The starting design is a nanobody that sits across helices and loops of the Gp6-like head-tail connector protein from Eubacteriales. All structures and changes in binding described here are computed rather than measured.

Target sequence: MVEFAFYRDVYGGDSVPEGEFRAYARDASAHLERYKRIYSVTPTAENSEQMALCAMIDALYYFDWVRSGGAAASVSVGSVSSSRAQGVQPDLSPAAQNRELYRCAQLYLDIYRGTERGW

Starting nanobody: QWQLVESGGGLVQAGGSLRLSCTASGRTSGIGVMGWYRQTAGNEREWVAYIFGPIFTGYADSVKGRFTISRDNAKNTVYLQMNSLKPEDTAVYYCAAWRAGAGGVILSGSDVSWGQGTPVTVSS

Numbering runs sequentially along each chain, not by an antibody scheme, and residues belong to the nanobody unless marked as the target's. In CDR2, Tyr50, Phe52 and Phe56 gather around target Tyr62. The CDR1 backbone hydrogen-bonds to target Asp14 and Ser15, and framework Arg71 forms a salt bridge with that aspartate. Tyr37, Arg45, Trp47, Trp98, Val112 and Trp114 meet the target stretch from Ser74 to Gly78. This design is the first baseline.

The first variant changes phenylalanine 52 to asparagine and phenylalanine 56 to lysine, and predicted affinity falls sharply. In the baseline, Phe52 lies against target Ser15, Tyr61, Tyr62 and Trp65, while Phe56 covers target Asp58, Ala59, Tyr62 and Glu100. The variant has no reliable pose. Polar side chains probably cannot replace that ring packing, though the two effects are not separated.

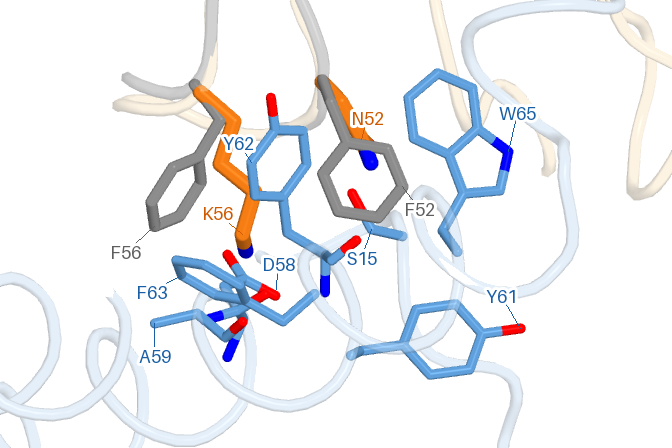
Phenylalanine 52 to asparagine and phenylalanine 56 to lysine are overlaid on the baseline pose, with old side chains gray, new ones orange and target residues, including Tyr61, Tyr62 and Trp65, blue. The close-ups each come from a single predicted structure, whose polar contacts are dashed; the text follows the consensus of the predictions, so the two can differ.

Changing glycine 32 to proline in CDR1 ranks far worse. The Gly32 backbone hydrogen-bonds to target Ser15. Proline lacks an amide hydrogen and restricts backbone shape, either of which could disrupt that bond, but its placement is too uncertain to tell.

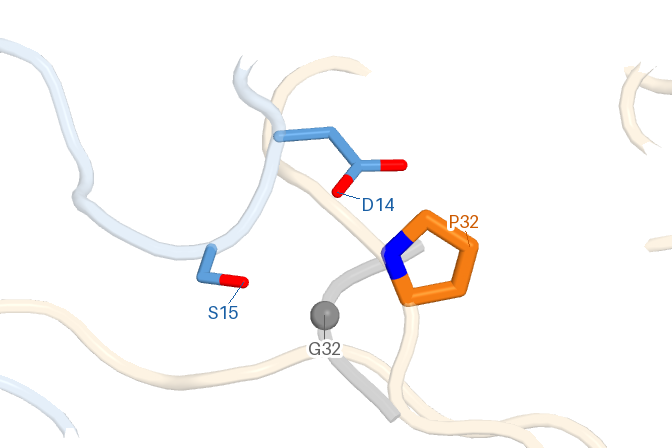
Glycine 32 to proline is overlaid on the baseline pose beside target Asp14 and Ser15.

A variant combining arginine 27 to lysine, tyrosine 50 to glutamate and isoleucine 106 to glycine underperforms badly in silico. Tyr50 hydrogen-bonds to target Tyr62 and rests against target Tyr62, Trp65 and Ala71. Arg27 has no consistent contact and Ile106 only grazes target Ala73, so exchanging the ring for a charge is the likeliest cause, with no dependable pose to confirm it.

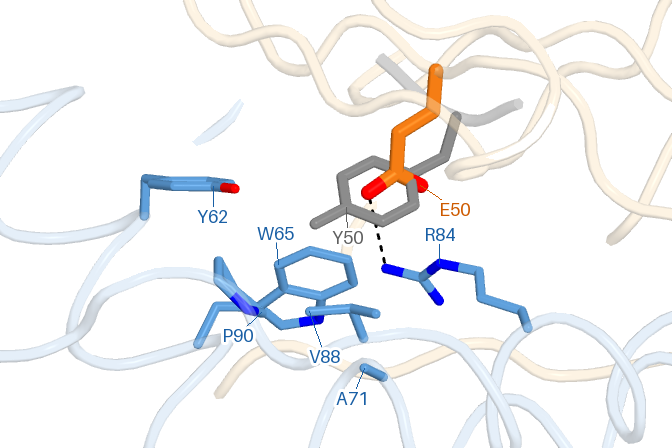
Tyrosine 50 to glutamate is shown with target Tyr62, Trp65 and Ala71.

With phenylalanine 52 to valine, phenylalanine 56 to glycine and glycine 104 to isoleucine, the design ranks far lower. Two rings flanking target Tyr62 are gone, which plausibly matters more than enlarging Gly104 at the fringe of target Ser68 and Gly69. The new contacts are unresolved.

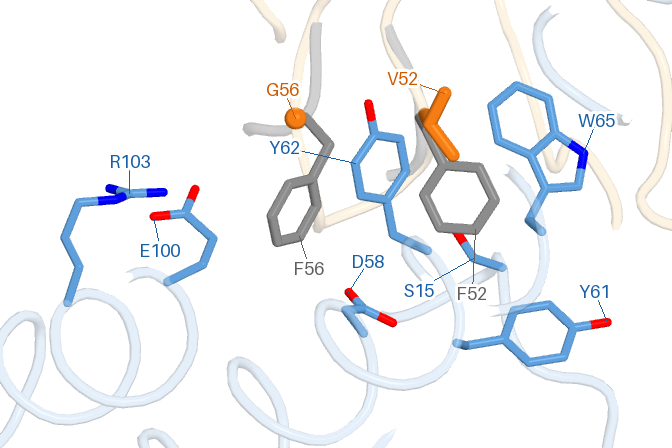
Phenylalanine 52 to valine and phenylalanine 56 to glycine are superimposed on the baseline pose near target Tyr62, Trp65 and Glu100.

Isoleucine 31 to threonine leaves predicted affinity about level. Ile31 hydrogen-bonds to target Asp14 through its backbone, and Thr31 keeps a bond to the same residue, which may explain the tolerance. Phe56 loses its packing against target Asp58. The substitution is not kept.

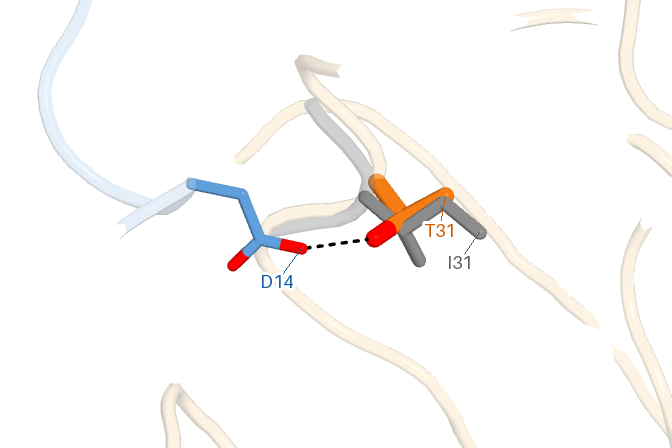
Isoleucine 31 to threonine appears beside target Asp14.

Phenylalanine 56 to isoleucine, on its own, ranks worse. The variant cannot be placed with confidence, but the result suggests that hydrophobicity alone is not enough: a branched side chain probably spans the surface between target Tyr62 and Glu100 less well than a flat ring.

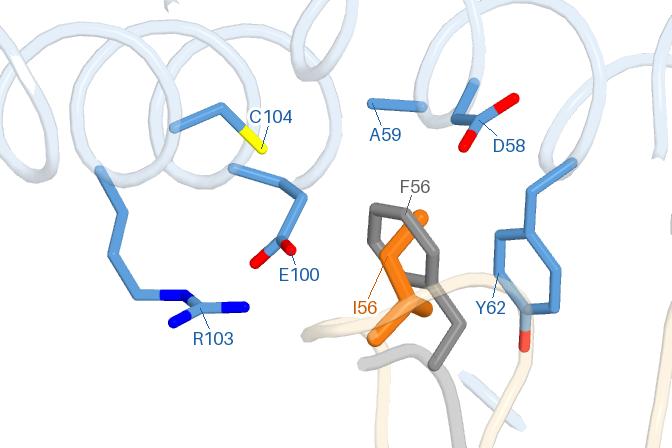
Phenylalanine 56 to isoleucine is drawn with target Ala59, Tyr62 and Glu100.

Pairing tyrosine 50 to phenylalanine with valine 112 to serine makes predicted affinity fall. One substitution removes the hydroxyl available to bond with target Tyr62, and the other puts a polar group where valine meets target Val77. Either could be responsible, and the pose is uncertain.

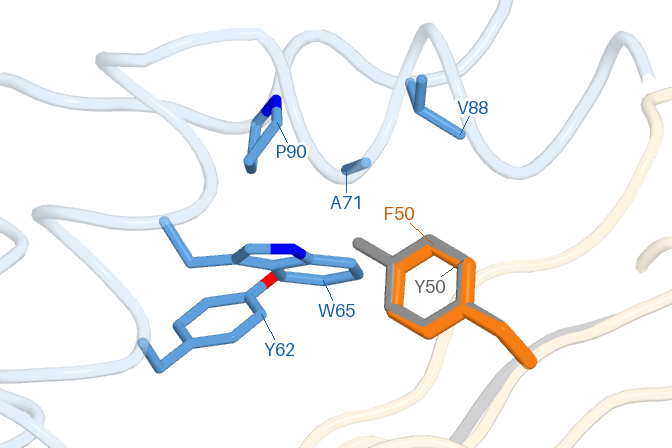
Tyrosine 50 to phenylalanine is shown among target Tyr62, Trp65 and Ala71.

Phenylalanine 52 to tyrosine together with phenylalanine 56 to tyrosine ranks about the same as the baseline. Tyr52 still lies against target Ser15, Tyr62 and Trp65, and Tyr56 against target Ala59, Tyr62 and Glu100. Packing with target Tyr61 and Asp58 is lost, while Tyr56 gains a hydrogen bond to target Glu100 and Glu44 gains one to the backbone of target Val80. Keeping the rings seems to preserve the fit, but the baseline stays unchanged.

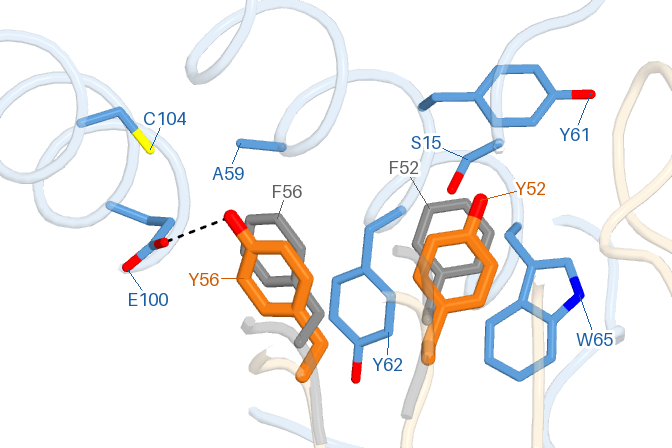
The phenylalanine to tyrosine substitutions at 52 and 56 appear with target Tyr62, Trp65 and Glu100.

The variant carrying phenylalanine 52 to methionine and isoleucine 106 to asparagine ranks far worse. No trustworthy pose emerges. Flexible methionine is probably a poor stand-in for a rigid ring among target Tyr61, Tyr62 and Trp65, although the peripheral change at 106 may contribute.

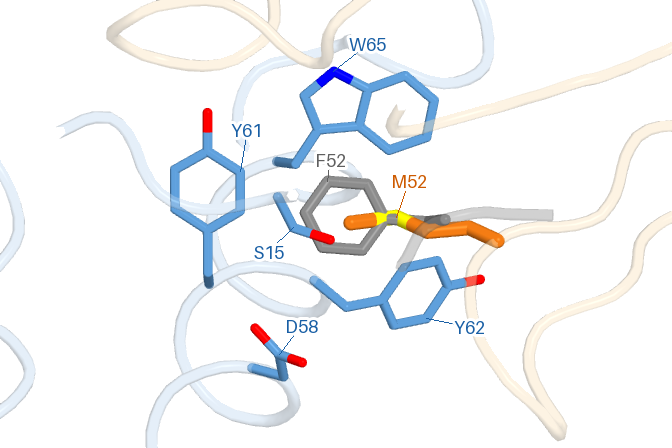
Phenylalanine 52 to methionine is drawn with target Tyr61, Tyr62 and Trp65.

On changing glycine 101 to valine in CDR3, predicted affinity rises. Both residues only brush target Tyr61 and Trp65, so the contacts do not explain the gain. Valine may limit the loop's flexibility. Val101 joins the baseline.

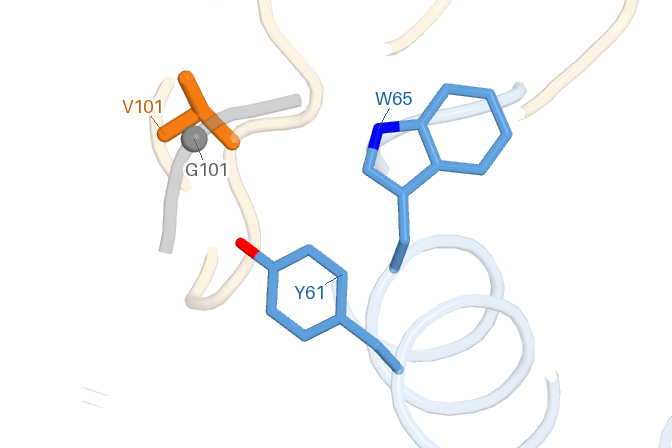
Glycine 101 to valine is shown near target Tyr61 and Trp65.

Proline 54 to leucine with glycine 109 to aspartate outperforms that baseline in silico. Pro54 lightly touches target Tyr11 and Asp58, Leu54 grazes only the tyrosine, and position 109 has no persistent contact in either form. Elsewhere, Glu44 gains a hydrogen bond to the backbone of target Val80. The local contacts offer little explanation, and both substitutions are carried forward.

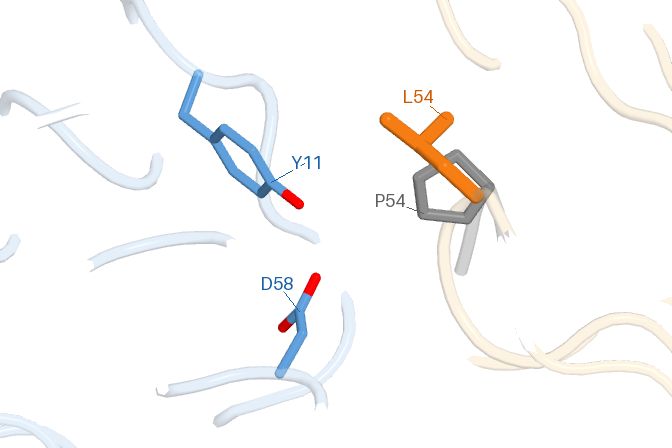
Proline 54 to leucine appears with target Tyr11 and Asp58.

Combining tyrosine 50 to phenylalanine, phenylalanine 52 to aspartate and glycine 104 to histidine ranks far lower. The set removes the Tyr50 hydroxyl, puts a charge at the position facing the target's aromatic cluster, and alters Gly104, which in this baseline shares a backbone hydrogen bond with target Ser68. All three could hurt, and the resulting geometry is unclear.

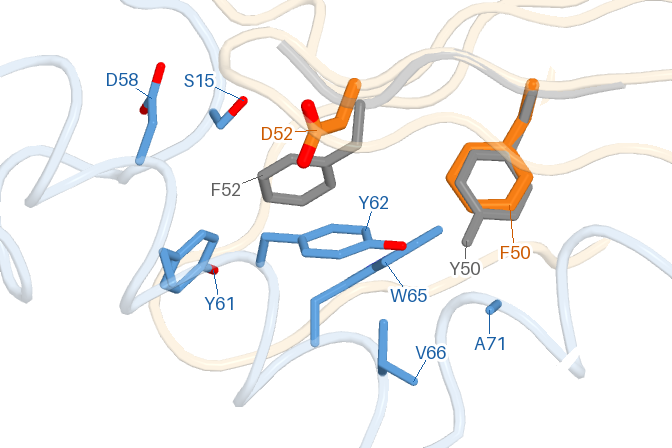
Tyrosine 50 to phenylalanine and phenylalanine 52 to aspartate are overlaid on the baseline pose with target Tyr61, Tyr62 and Trp65.

With phenylalanine 52 to isoleucine and glycine 58 to serine, predicted affinity falls steeply. Gly58 merely skims target Val88, so the missing Phe52 ring is the stronger suspect, though the variant's own contacts cannot be read reliably.

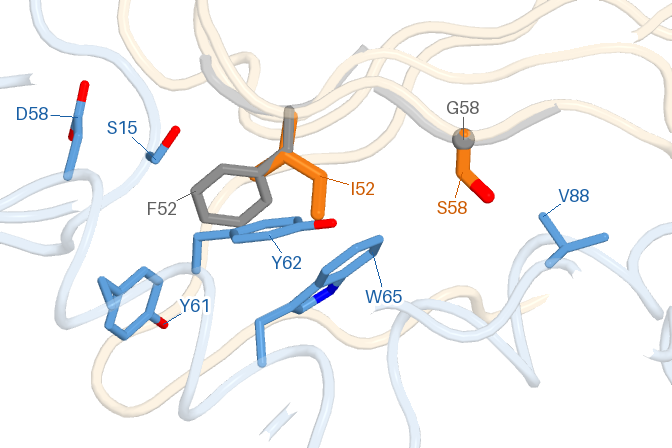
Phenylalanine 52 to isoleucine and glycine 58 to serine are superimposed on the baseline pose near target Tyr62, Trp65 and Val88.

Phenylalanine 52 to leucine, alone, underperforms by a wide margin in silico. This isolates position 52: even a sizeable hydrophobic replacement leaves no convincing pose. Target Tyr61, Tyr62 and Trp65 appear to need an aromatic partner, consistent with tyrosine being the only tolerated replacement among those tried.

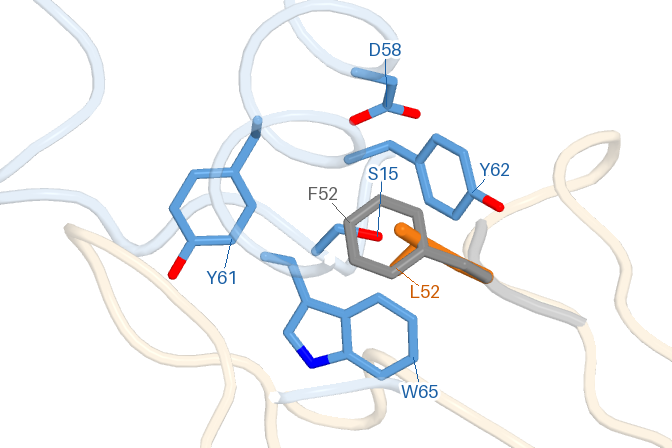
Phenylalanine 52 to leucine is overlaid on the baseline pose among target Ser15, Tyr61, Tyr62 and Trp65.

Isoleucine 55 to arginine makes little difference to the ranking. Ile55 has only glancing contact with target Cys104 and Leu107. Arg55 packs against that leucine but brings its positive charge near target Arg103, so the two effects may cancel. The baseline keeps isoleucine.

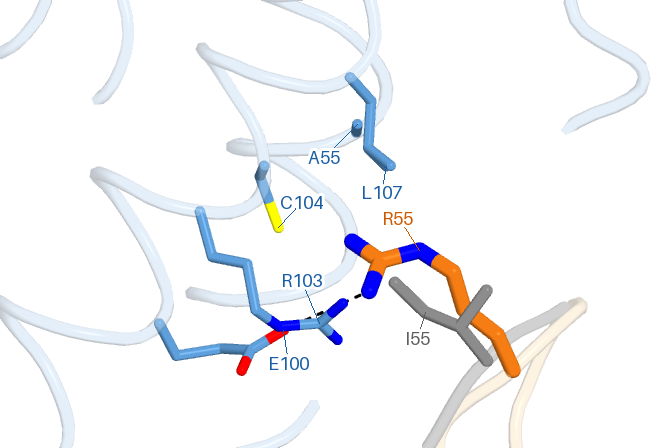
Isoleucine 55 to arginine is drawn with target Arg103, Cys104 and Leu107.

A variant with phenylalanine 52 to valine and tryptophan 98 to arginine ranks far worse. It gives up both the Phe52 ring and the indole resting on target Ser74, and its placement is unreliable. Since losing the ring at 52 can cause a large drop by itself, this says little about Trp98.

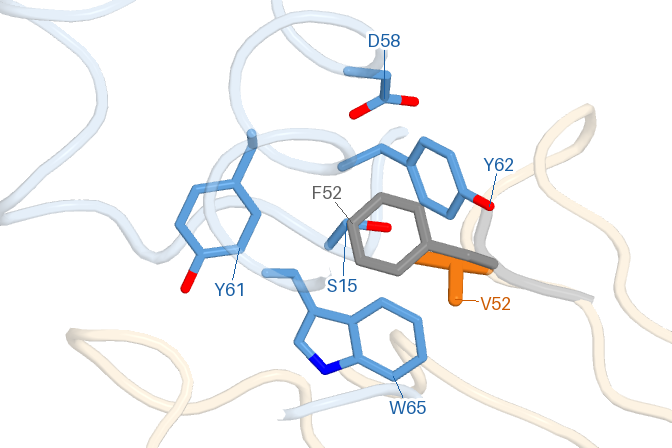
Phenylalanine 52 to valine is superimposed on the baseline pose beside target Tyr61, Tyr62 and Trp65.

Together, glycine 58 to asparagine, alanine 102 to valine and serine 108 to valine rank higher. Ala102 packs against target Tyr61 and Asp64, with a backbone hydrogen bond to the tyrosine. Val102 loses that bond but extends the packing to target Trp65. Asn58 only brushes target Val88 and Pro90, and position 108 still has no regular contact. Phe56 gains packing with target Cys104, while Glu44 loses it with target Val80. Added hydrophobic contact at 102 is a plausible cause, though it is not isolated. All three enter the baseline.

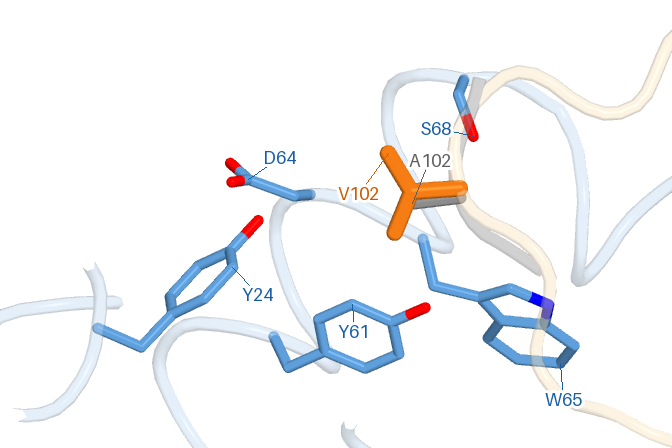
Alanine 102 to valine is shown with target Tyr61, Asp64 and Trp65.

Tyrosine 50 to leucine, tyrosine 59 to phenylalanine and glycine 103 to proline jointly underperform in silico. Leu50 keeps contact with target Trp65 but loses target Ala71 and both the packing and hydrogen bond with target Tyr62. Pro103 loses the backbone bond that glycine makes to target Ser68, and Phe59 adds only a faint touch on target Gly87. Asn58 now bonds to target Tyr62 and packs against target Val88, apparently without making up the losses.

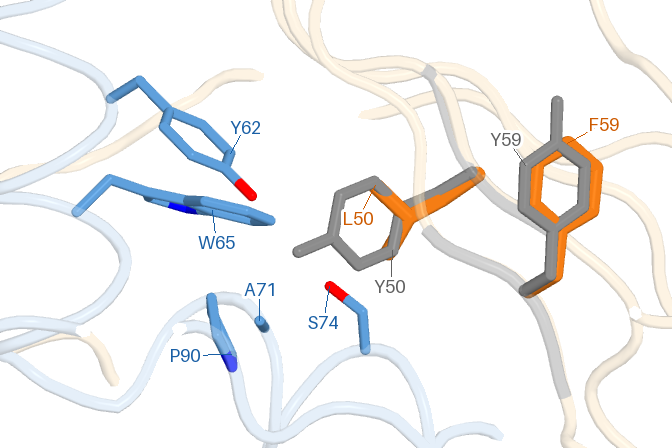
Tyrosine 50 to leucine and tyrosine 59 to phenylalanine appear with target Tyr62, Trp65 and Ala71.

The best design is therefore the baseline carrying Leu54, Asn58, Val101, Val102, Val108 and Asp109. It ranks far better than the start, and its interface is predicted with confidence.

Final nanobody: QWQLVESGGGLVQAGGSLRLSCTASGRTSGIGVMGWYRQTAGNEREWVAYIFGLIFTNYADSVKGRFTISRDNAKNTVYLQMNSLKPEDTAVYYCAAWRAVVGGVILVDSDVSWGQGTPVTVSS

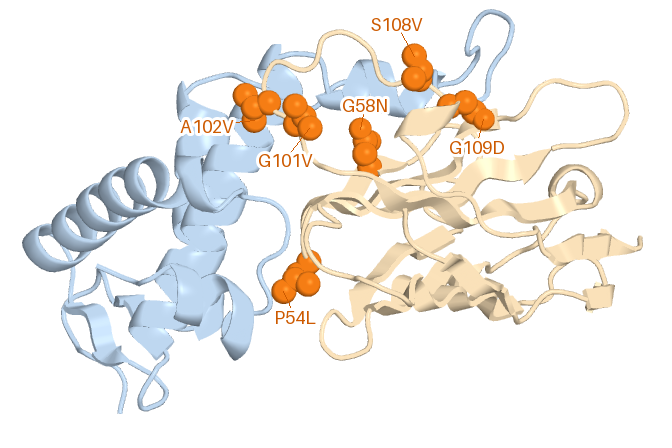
The whole final complex is shown with the target pale blue, the nanobody pale orange and side chains that differ from the start as orange spheres.

Against this target, the predictions favor an aromatic CDR2 gathered around target Tyr62. The evidence is clearest for phenylalanine at 52, followed by phenylalanine at 56, with tyrosine tolerated when placed at both. Tyrosine appears preferable at 50, where it supplies a ring and a hydrogen bond, although that position is never varied alone. Around this core, the best model retains CDR1 backbone bonds to target Asp14 and Ser15, the Arg71 salt bridge, and aromatic packing from Tyr37, Trp47, Trp98 and Trp114 along target Ser74 to Val77.

In CDR3, the predictions favor valine over glycine at 101. Valine at 102 and, in CDR2, leucine at 54 also fit, lying against target Trp65 and Tyr11 respectively in the final model, but each is supported only as part of a combination. The changes to avoid are non-aromatic side chains at 52 and 56, even hydrophobic ones, proline at 32, and probably the loss of Tyr50 or a proline at 103, where the backbone bonds to target Ser68.